# Fitting a nanobody to a type-4 uracil-DNA glycosylase

The surface this nanobody covers is a patchwork of strands, loops and helices that includes the target's C-terminal tail. It presents charged side chains, nonpolar side chains and exposed backbone. The target is a type-4 uracil-DNA glycosylase from Bacillota, a repair enzyme that removes uracil from DNA.

Target sequence: MKEQELQKLNNKILEEHKDKEIVLGDGTVDSSIILVGEAPGANEVKLKKPFVGQAGKHLEEFLDILELQRKELYITNTVKFRPTRISKKTGRKINRAPSKKAIESFKEYLLTEIDIIKPDFIVTLGNIPLKTLVEDSNVKIGELHGKLQKVCINNKEYILFPLYHPAAVIYRKELKEVYYNDLYKLKEVLKKKVY

Starting nanobody: QVQLQESGGGLVQAGGSLRLSCAASGYTFSIIKTGWYRQAPGKEREFVAAILRRGLTFYADSVKGRFTISRDNAKNTVYLQMNSLKPEDTAVYYCAALVLPDSIKEYWGQGTQVTVSS

Predicted structure:
Amino acid sequence: MKEQELQKLNNKILEEHKDKEIVLGDGTVDSSIILVGEAPGANEVKLKKPFVGQAGKHLEEFLDILELQRKELYITNTVKFRPTRISKKTGRKINRAPSKKAIESFKEYLLTEIDIIKPDFIVTLGNIPLKTLVEDSNVKIGELHGKLQKVCINNKEYILFPLYHPAAVIYRKELKEVYYNDLYKLKEVLKKKVY
Amino acid sequence: QVQLQESGGGLVQAGGSLRLSCAASGYTFSIIKTGWYRQAPGKEREFVAAILRRGLTFYADSVKGRFTISRDNAKNTVYLQMNSLKPEDTAVYYCAALVLPDSIKEYWGQGTQVTVSS
Repeated sequence: MKEQELQKLNNKILEEHKDKEIVLGDGTVDSSIILVGEAPGANEVKLKKPFVGQAGKHLEEFLDILELQRKELYITNTVKFRPTRISKKTGRKINRAPSKKAIESFKEYLLTEIDIIKPDFIVTLGNIPLKTLVEDSNVKIGELHGKLQKVCINNKEYILFPLYHPAAVIYRKELKEVYYNDLYKLKEVLKKKVY
Repeated sequence: QVQLQESGGGLVQAGGSLRLSCAASGYTFSIIKTGWYRQAPGKEREFVAAILRRGLTFYADSVKGRFTISRDNAKNTVYLQMNSLKPEDTAVYYCAALVLPDSIKEYWGQGTQVTVSS
């Protein structure tokens, strides 16, 4: 039932984007928690699995703090291919933020993943998945990080917990304490009482 | 409006077992999480165990391996099986539910006493 629906969605994504190196969501249809990132990187494309490169290192820390195993999450991205540009400095492909067009073209797939799985919690990393799922381009991670949100997807309500993107912590050291405090707040939501 | 009623508390010898029940009534759209918490006299309320609607479970370190949380969806009831009980498990045990009707809201039961004699 749910697994067949997810397979059908995944086959549709692959057929409609044969020109792209697609990285599909990973995990069981029975997962209580969906983790939604921005887009796959080079290692994710190479290994055809989300969150295995630098993002995978951040996921390991995320899992350690929450005392969860990877198999207990469904892990996906807002955009399921690697957006790239050519570095003027090296001439090599480097990561870029997904365009508005890319986000729009993959939005319905993400909403369908969520509708199939019907998780207890959605955890977003950074502005892109947050804005996509709240359907309000005016929301900002700086205002909503670490605060439970109620979102409506296909006439069903879900709890969303927004986190800063872990990469932002690398470039903005002042966010390090904020990110870890938010992770411990998420741990409290999952294991302890909620405000 | 969700109402929670705990039952199954009582007096038990150290090493013994009890099974607590948390029955939910006044059903809403979603009970996302049900948890057990306990408060001993003169101490702050502390987390014991939780179960998410989809079955993911969490335990406090002090009860891991001894306590098991479970759910019977047909009865809208969450259970806490407490084995190998110790005197330091003596407390009032409360259940609480995270519910998603109109807003994110937490509901609490009135508690059930567990006393473990040495």

All structures and outcomes here are computed rather than measured, and real binding may differ. Residues are numbered sequentially along each chain, not by an antibody scheme. Each variant is built on and compared with the baseline, the best design so far.

## CDR1 and CDR2 around target D120

We begin with I32A+A50W. In the binder, I32 of CDR1 rests against target D120, F121 and I159, while A50 of CDR2 only grazes target L190 and K191. Scoring the pair suggests much poorer binding to the target. The variant has no reliable pose, so its contacts cannot be read. Alanine may leave a gap beside target F121, or tryptophan may be too large for its site, but the two effects cannot be separated.

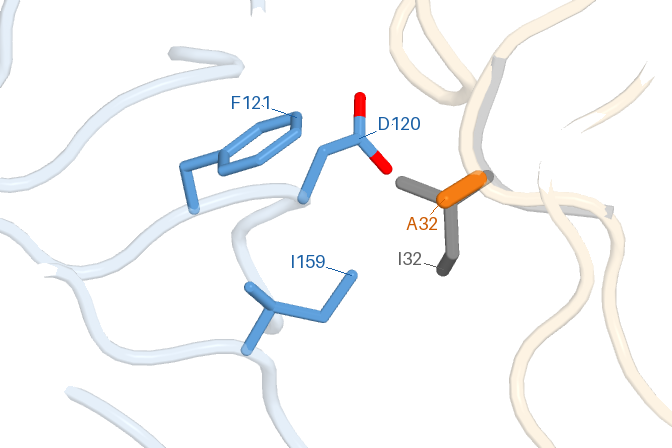
I32A laid onto the baseline pose, with the old side chain in gray, the new one in orange, and target D120, F121 and I159 in blue. Throughout, dashed lines are the polar contacts of just the one model drawn; a bond that most other predictions lack is treated as absent in the text.

G55D adds an acidic side chain to CDR2, where glycine just brushes target S32. The change is predicted to hurt binding. The aspartate finds no consistent partner, and binder L52 loses its packing against target D120. Glycine can adopt backbone angles that other residues find costly, so the loop may depend on it for its shape.

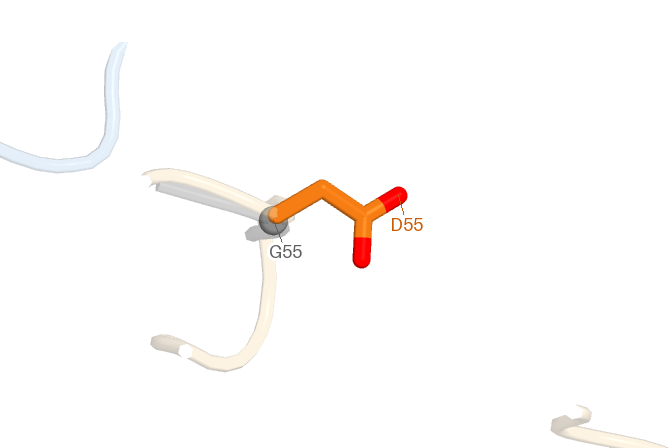
G55D in close-up, with no target residue near enough to be drawn.

K33E reverses the charge of a CDR1 lysine that hydrogen-bonds to the backbone of target V189. Following this substitution, the modelled complex shows severely impaired binding, and the binder's placement becomes uncertain. Lysine can donate a hydrogen bond to a backbone carbonyl and glutamate cannot. Target V189 also lies near the C-terminal end of a helix, where exposed carbonyls probably favor a positive charge.

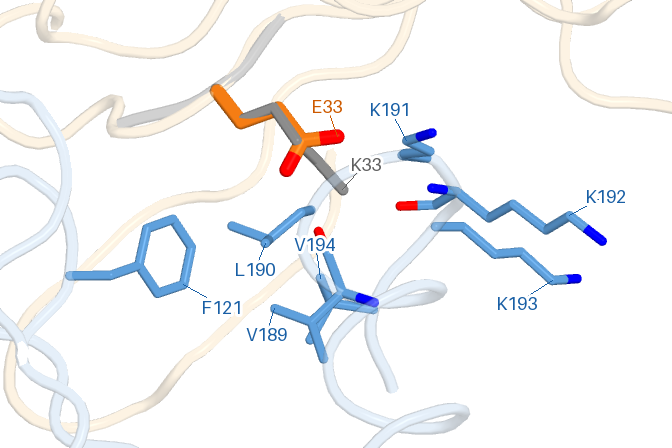
K33E laid onto the baseline pose, beside target F121 and the stretch from V189 to V194.

R54Y replaces a well-connected CDR2 residue. The arginine hydrogen-bonds to the backbone of target V29 and I117, forms a salt bridge with D30, and lies against D30, S32 and D120, close to the like charge of K2. Its own backbone bonds to target D120. Scoring R54Y suggests far weaker binding, and no dependable pose emerges. A rigid, neutral ring probably cannot reproduce the polar contacts of a flexible cation. The starting design remains the baseline.

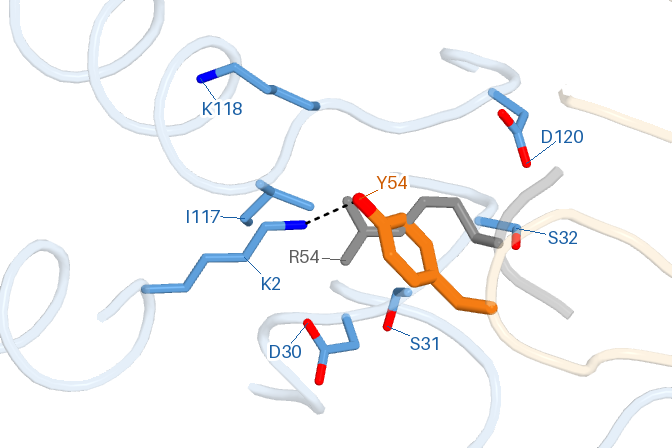
R54Y among target K2, D30, S31, S32, I117, K118 and D120.

## The CDR3 edge and the CDR2 tip

D102G removes a CDR3 side chain from a residue whose backbone hydrogen-bonds to target K150. The change is expected to be roughly neutral for binding and is not carried forward. Glycine keeps that bond and adds another from its backbone to target E157. Because the contact runs through the main chain, the aspartate side chain seems to contribute little.

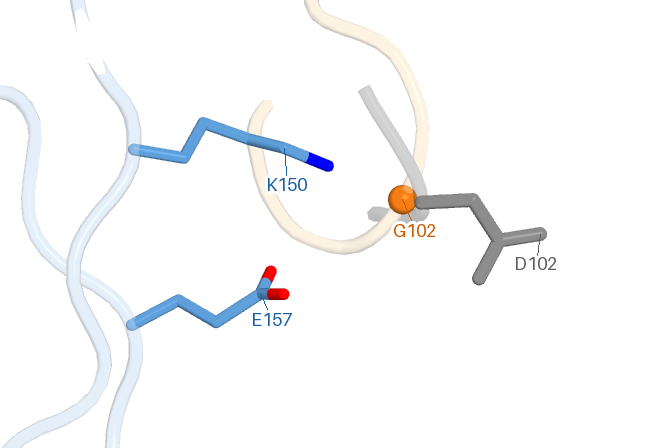
D102G beside target K150 and E157.

R54K exchanges one cation for another, replacing the arginine that pairs with target D30 and reaches the backbone of V29 and I117. Following R54K, the complex shows improved predicted binding, and this variant becomes the baseline. Lysine gives up the salt bridge but keeps the hydrogen bonds to target V29, I117 and D120. It adds one to the backbone of S31 and new packing against S31 and P119, with K2 still nearby. Its compact ammonium group may fit this cluster of backbone carbonyls better than the broad guanidinium of arginine does.

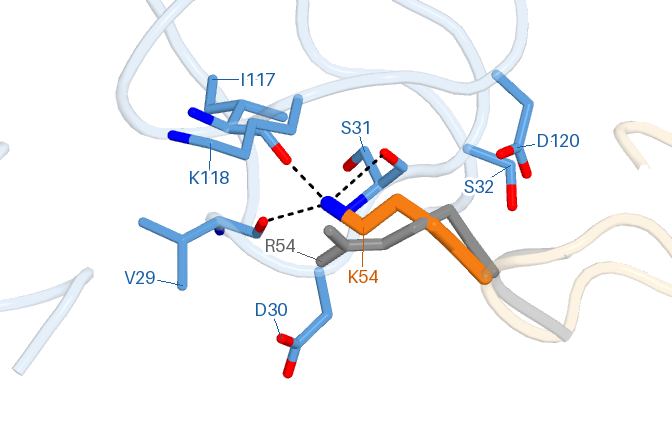
R54K with target V29, D30, S31, S32, I117, K118 and D120.

K54R+E106D puts arginine back among those carbonyls and shortens a CDR3 glutamate that is in marginal contact with target K192. Scoring this combination suggests poorer binding, so K54 stays. Arginine recovers the salt bridge to target D30 but lacks the bonds to S31 and I117, while binder D106 settles against target Y195. Given the previous comparison, the return to arginine probably accounts for at least part of the decline. The effect of E106D alone is unknown.

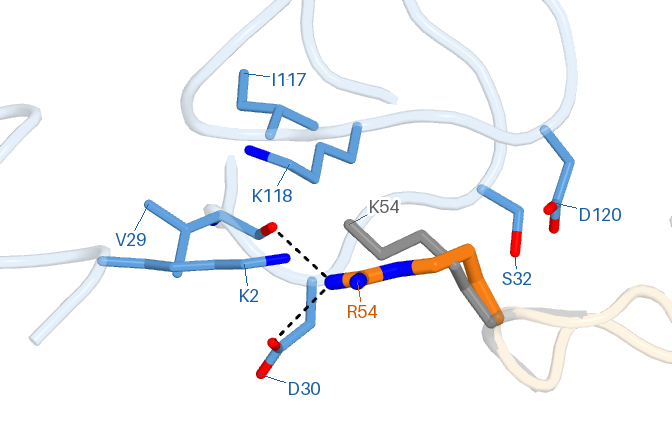
K54R with target K2, V29, D30, S32, I117, K118 and D120.

I32E+L52P alters two binder residues that both lie against target D120 and F121, with I32 also reaching target I159 and L52 reaching target S32. The double change is predicted to hurt binding badly, leaving no trustworthy pose. Glutamate would bring a negative charge next to an aspartate and nonpolar side chains, and proline could distort CDR2. Either might be enough.

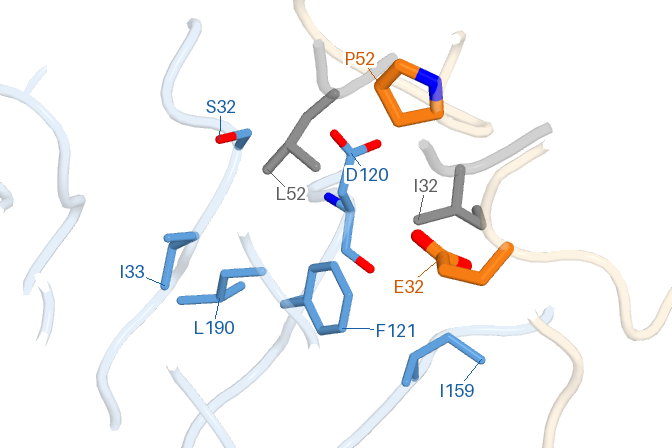
I32E and L52P near target S32, I33, D120, F121, I159 and L190.

L98F+D102W introduces aromatic rings into CDR3. In the baseline, L98 lightly touches target F121 and I159, and D102 makes its backbone bond to target K150. Following these substitutions, computed binding is greatly impaired. F98 only skims target K192 and K193, and W102 leans on K150 without the hydrogen bond. Binder I32 also loses contact with target D120, as does binder L100 with target K150 and E157. The added bulk seems to displace the loop, though neither ring can be singled out.

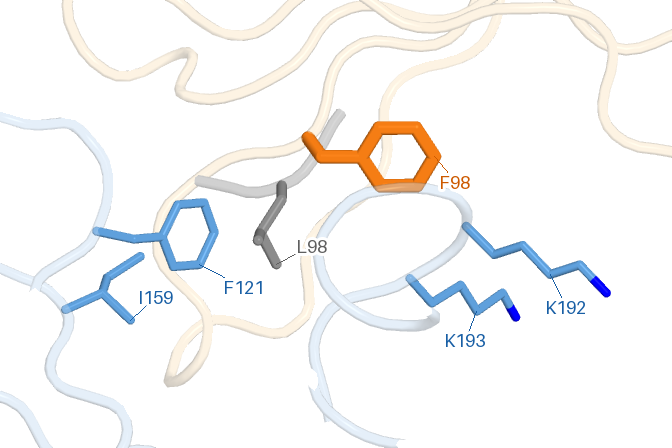
L98F with target F121, I159, K192 and K193.

L52A+K54Q trims the leucine that covers target S32, D120 and F121, and neutralizes the lysine bonded to the backbone of target V29, S31 and I117. Scoring the pair suggests a large loss of binding, and the binder cannot be placed with confidence. Lost packing and weaker attraction to the carbonyls are both plausible causes. The baseline still carries only R54K.

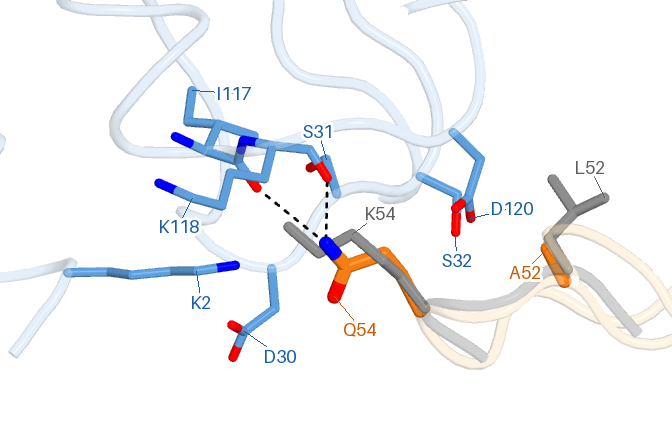
L52A and K54Q with target K2, D30, S31, S32, I117, K118 and D120.

## Nonpolar side chains across the CDRs

P101L replaces a CDR3 proline at the fringe of target K150 and E157. The change helps predicted binding and joins R54K in the baseline. Leucine itself stays just as peripheral, and the differences appear elsewhere. Binder K33 gains a hydrogen bond to the backbone of target K193, binder K33 and A96 gain packing against target V194, and binder Y37 loses a bond to the backbone of target K191. The leucine's own contacts do not explain the gain. Removing proline may let CDR3 relax so that the binder meets the target's tail more closely.

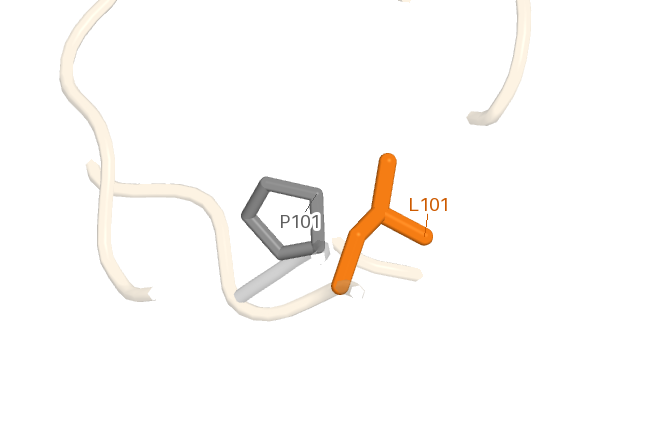
P101L in close-up, with no target residue close enough to appear.

I32V takes a single carbon from the side chain lying on target D120, F121 and I159. Following I32V, the modelled complex shows essentially unchanged binding, and isoleucine is retained. Valine reaches the same partners. Elsewhere, binder K54 picks up target P119 and binder L98 picks up target F121, while binder K33 loses its packing on target V194. A slightly smaller branched hydrophobe apparently serves about as well here.

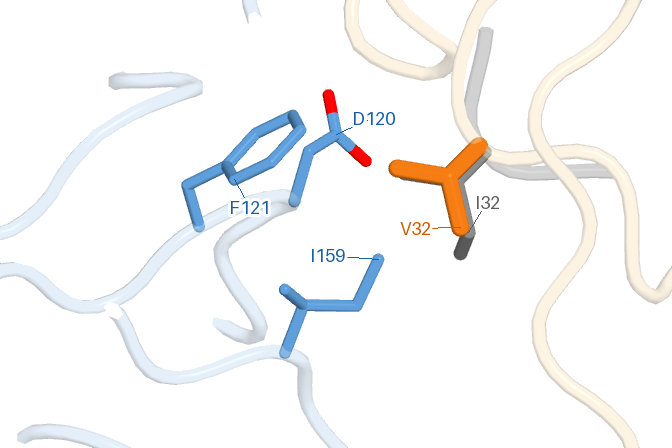
I32V against target D120, F121 and I159.

L56I+A96P changes a CDR2 leucine seated on target S32, I33 and E72, along with the CDR3 alanine that meets target V194. Scoring this variant suggests much poorer binding, with no reliable pose to inspect. Isoleucine branches closer to the backbone and may fit the site badly, while proline removes a backbone NH and could disturb the base of CDR3. We cannot tell which matters more.

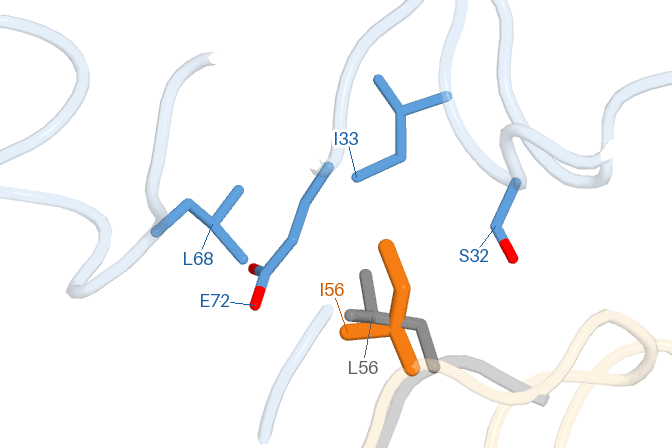
L56I with target S32, I33, L68 and E72.

## The target's E157 strand and D120 loop

L100R+E106S replaces the CDR3 leucine that lies across target K150, E157, Y158 and I159, and the glutamate that now rests on target V194 and Y195. The change is predicted to hurt binding severely and is not kept. R100 sits away from the strands, against target K118 and hydrogen-bonded to the backbone of K118 and P119. S106 keeps the tail contacts and adds bonds to the backbone of target Y195. Binder R53 gains a bond to the backbone of target K118, while binder K33 loses target V194. The pose appears to shift, and the new hydrogen bonds probably fail to repay the lost packing.

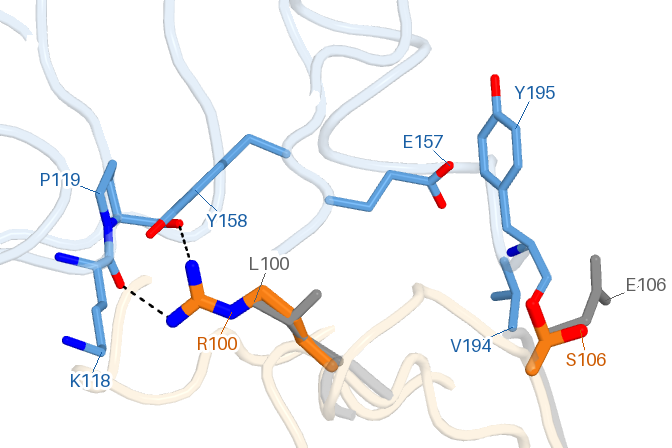
L100R and E106S, with the baseline binder laid onto the new pose, near target K118, P119, E157, Y158, V194 and Y195.

R53G+L100V shortens the same strand-facing leucine and removes a CDR2 arginine that holds target D120 through both a salt bridge and a backbone hydrogen bond. Following this pair, the complex shows improved predicted binding, and both substitutions enter the baseline. G53 retains the backbone bond, and V100 still meets target K150, E157 and I159, though no longer Y158. Binder L98 gains packing on target I159, while binder I32 loses target D120. Glycine may ease the CDR2 turn, or valine may seat CDR3 better, but neither is tested alone.

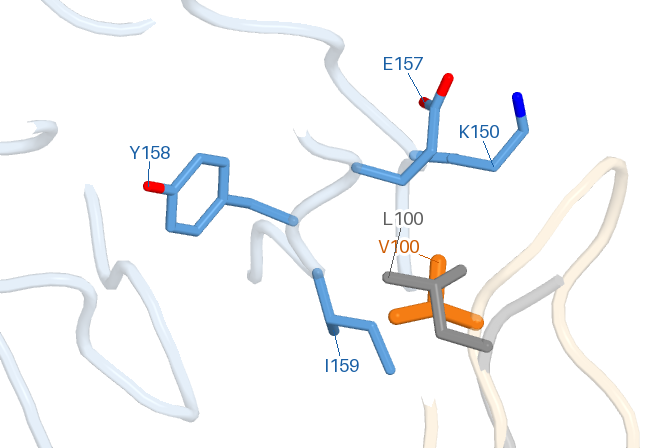
L100V beside target K150, E157, Y158 and I159.

G55R places a long cationic side chain on the glycine that skirts target S32. Scoring G55R suggests far poorer binding, so glycine stays. R55 bonds to the backbone of target D30 and, through its own backbone, to D120. However, binder G53 loses its bond to target D120, and binder K54 loses its bond to target V29 and moves away from K2. Since both an acid and a base fare worse here, the likely problem is the shape of the turn or the room within it.

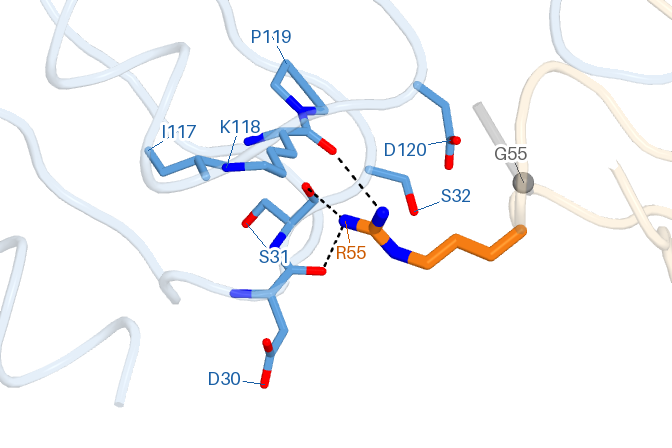
G55R, with the baseline binder laid onto the new pose, near target D30 to S32 and I117 to D120.

## The whole interface

The best design overall carries R53G+R54K+L100V+P101L. Its interface is modelled with confidence, and it is predicted to bind far better than the starting nanobody.

Final sequence: QVQLQESGGGLVQAGGSLRLSCAASGYTFSIIKTGWYRQAPGKEREFVAAILGKGLTFYADSVKGRFTISRDNAKNTVYLQMNSLKPEDTAVYYCAALVVLDSIKEYWGQGTQVTVSS

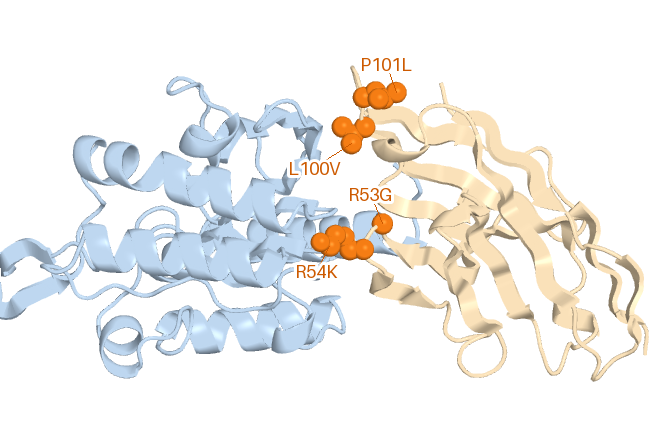
The final complex, with the target in pale blue, the binder in pale orange, and side chains that differ from the start as orange spheres.

The predictions favor a binder that offers lysines to the target's exposed backbone. Binder K54 reaches target V29 and I117, and binder K33 reaches target V189 and K193. Arginine is second best at position 54, and the salt bridges to target D30 and D120 appear dispensable. Around K54, the favored CDR2 keeps glycine at 55, accepts it at 53, and holds target D120 through its main chain.

Medium-sized aliphatic side chains supply much of the packing: isoleucine or valine at binder position 32 on target F121 and I159, leucines at 52 and 56 around target S32, and L98, V100 and I104 around target I159. Binder Y37, F47 and F58 cover the target's last helix, although no variant tests them. In CDR3, leucine is preferred to proline at 101, and position 102 seems to need only its backbone.

The predictions argue against glutamate at binder position 33, tyrosine at 54, and either charge at 55. With less certainty, because these substitutions come in pairs, they also discourage stripping or charging the nonpolar contacts, adding aromatic bulk at 50, 98 or 102, placing isoleucine at 56, and introducing proline at 52 or 96.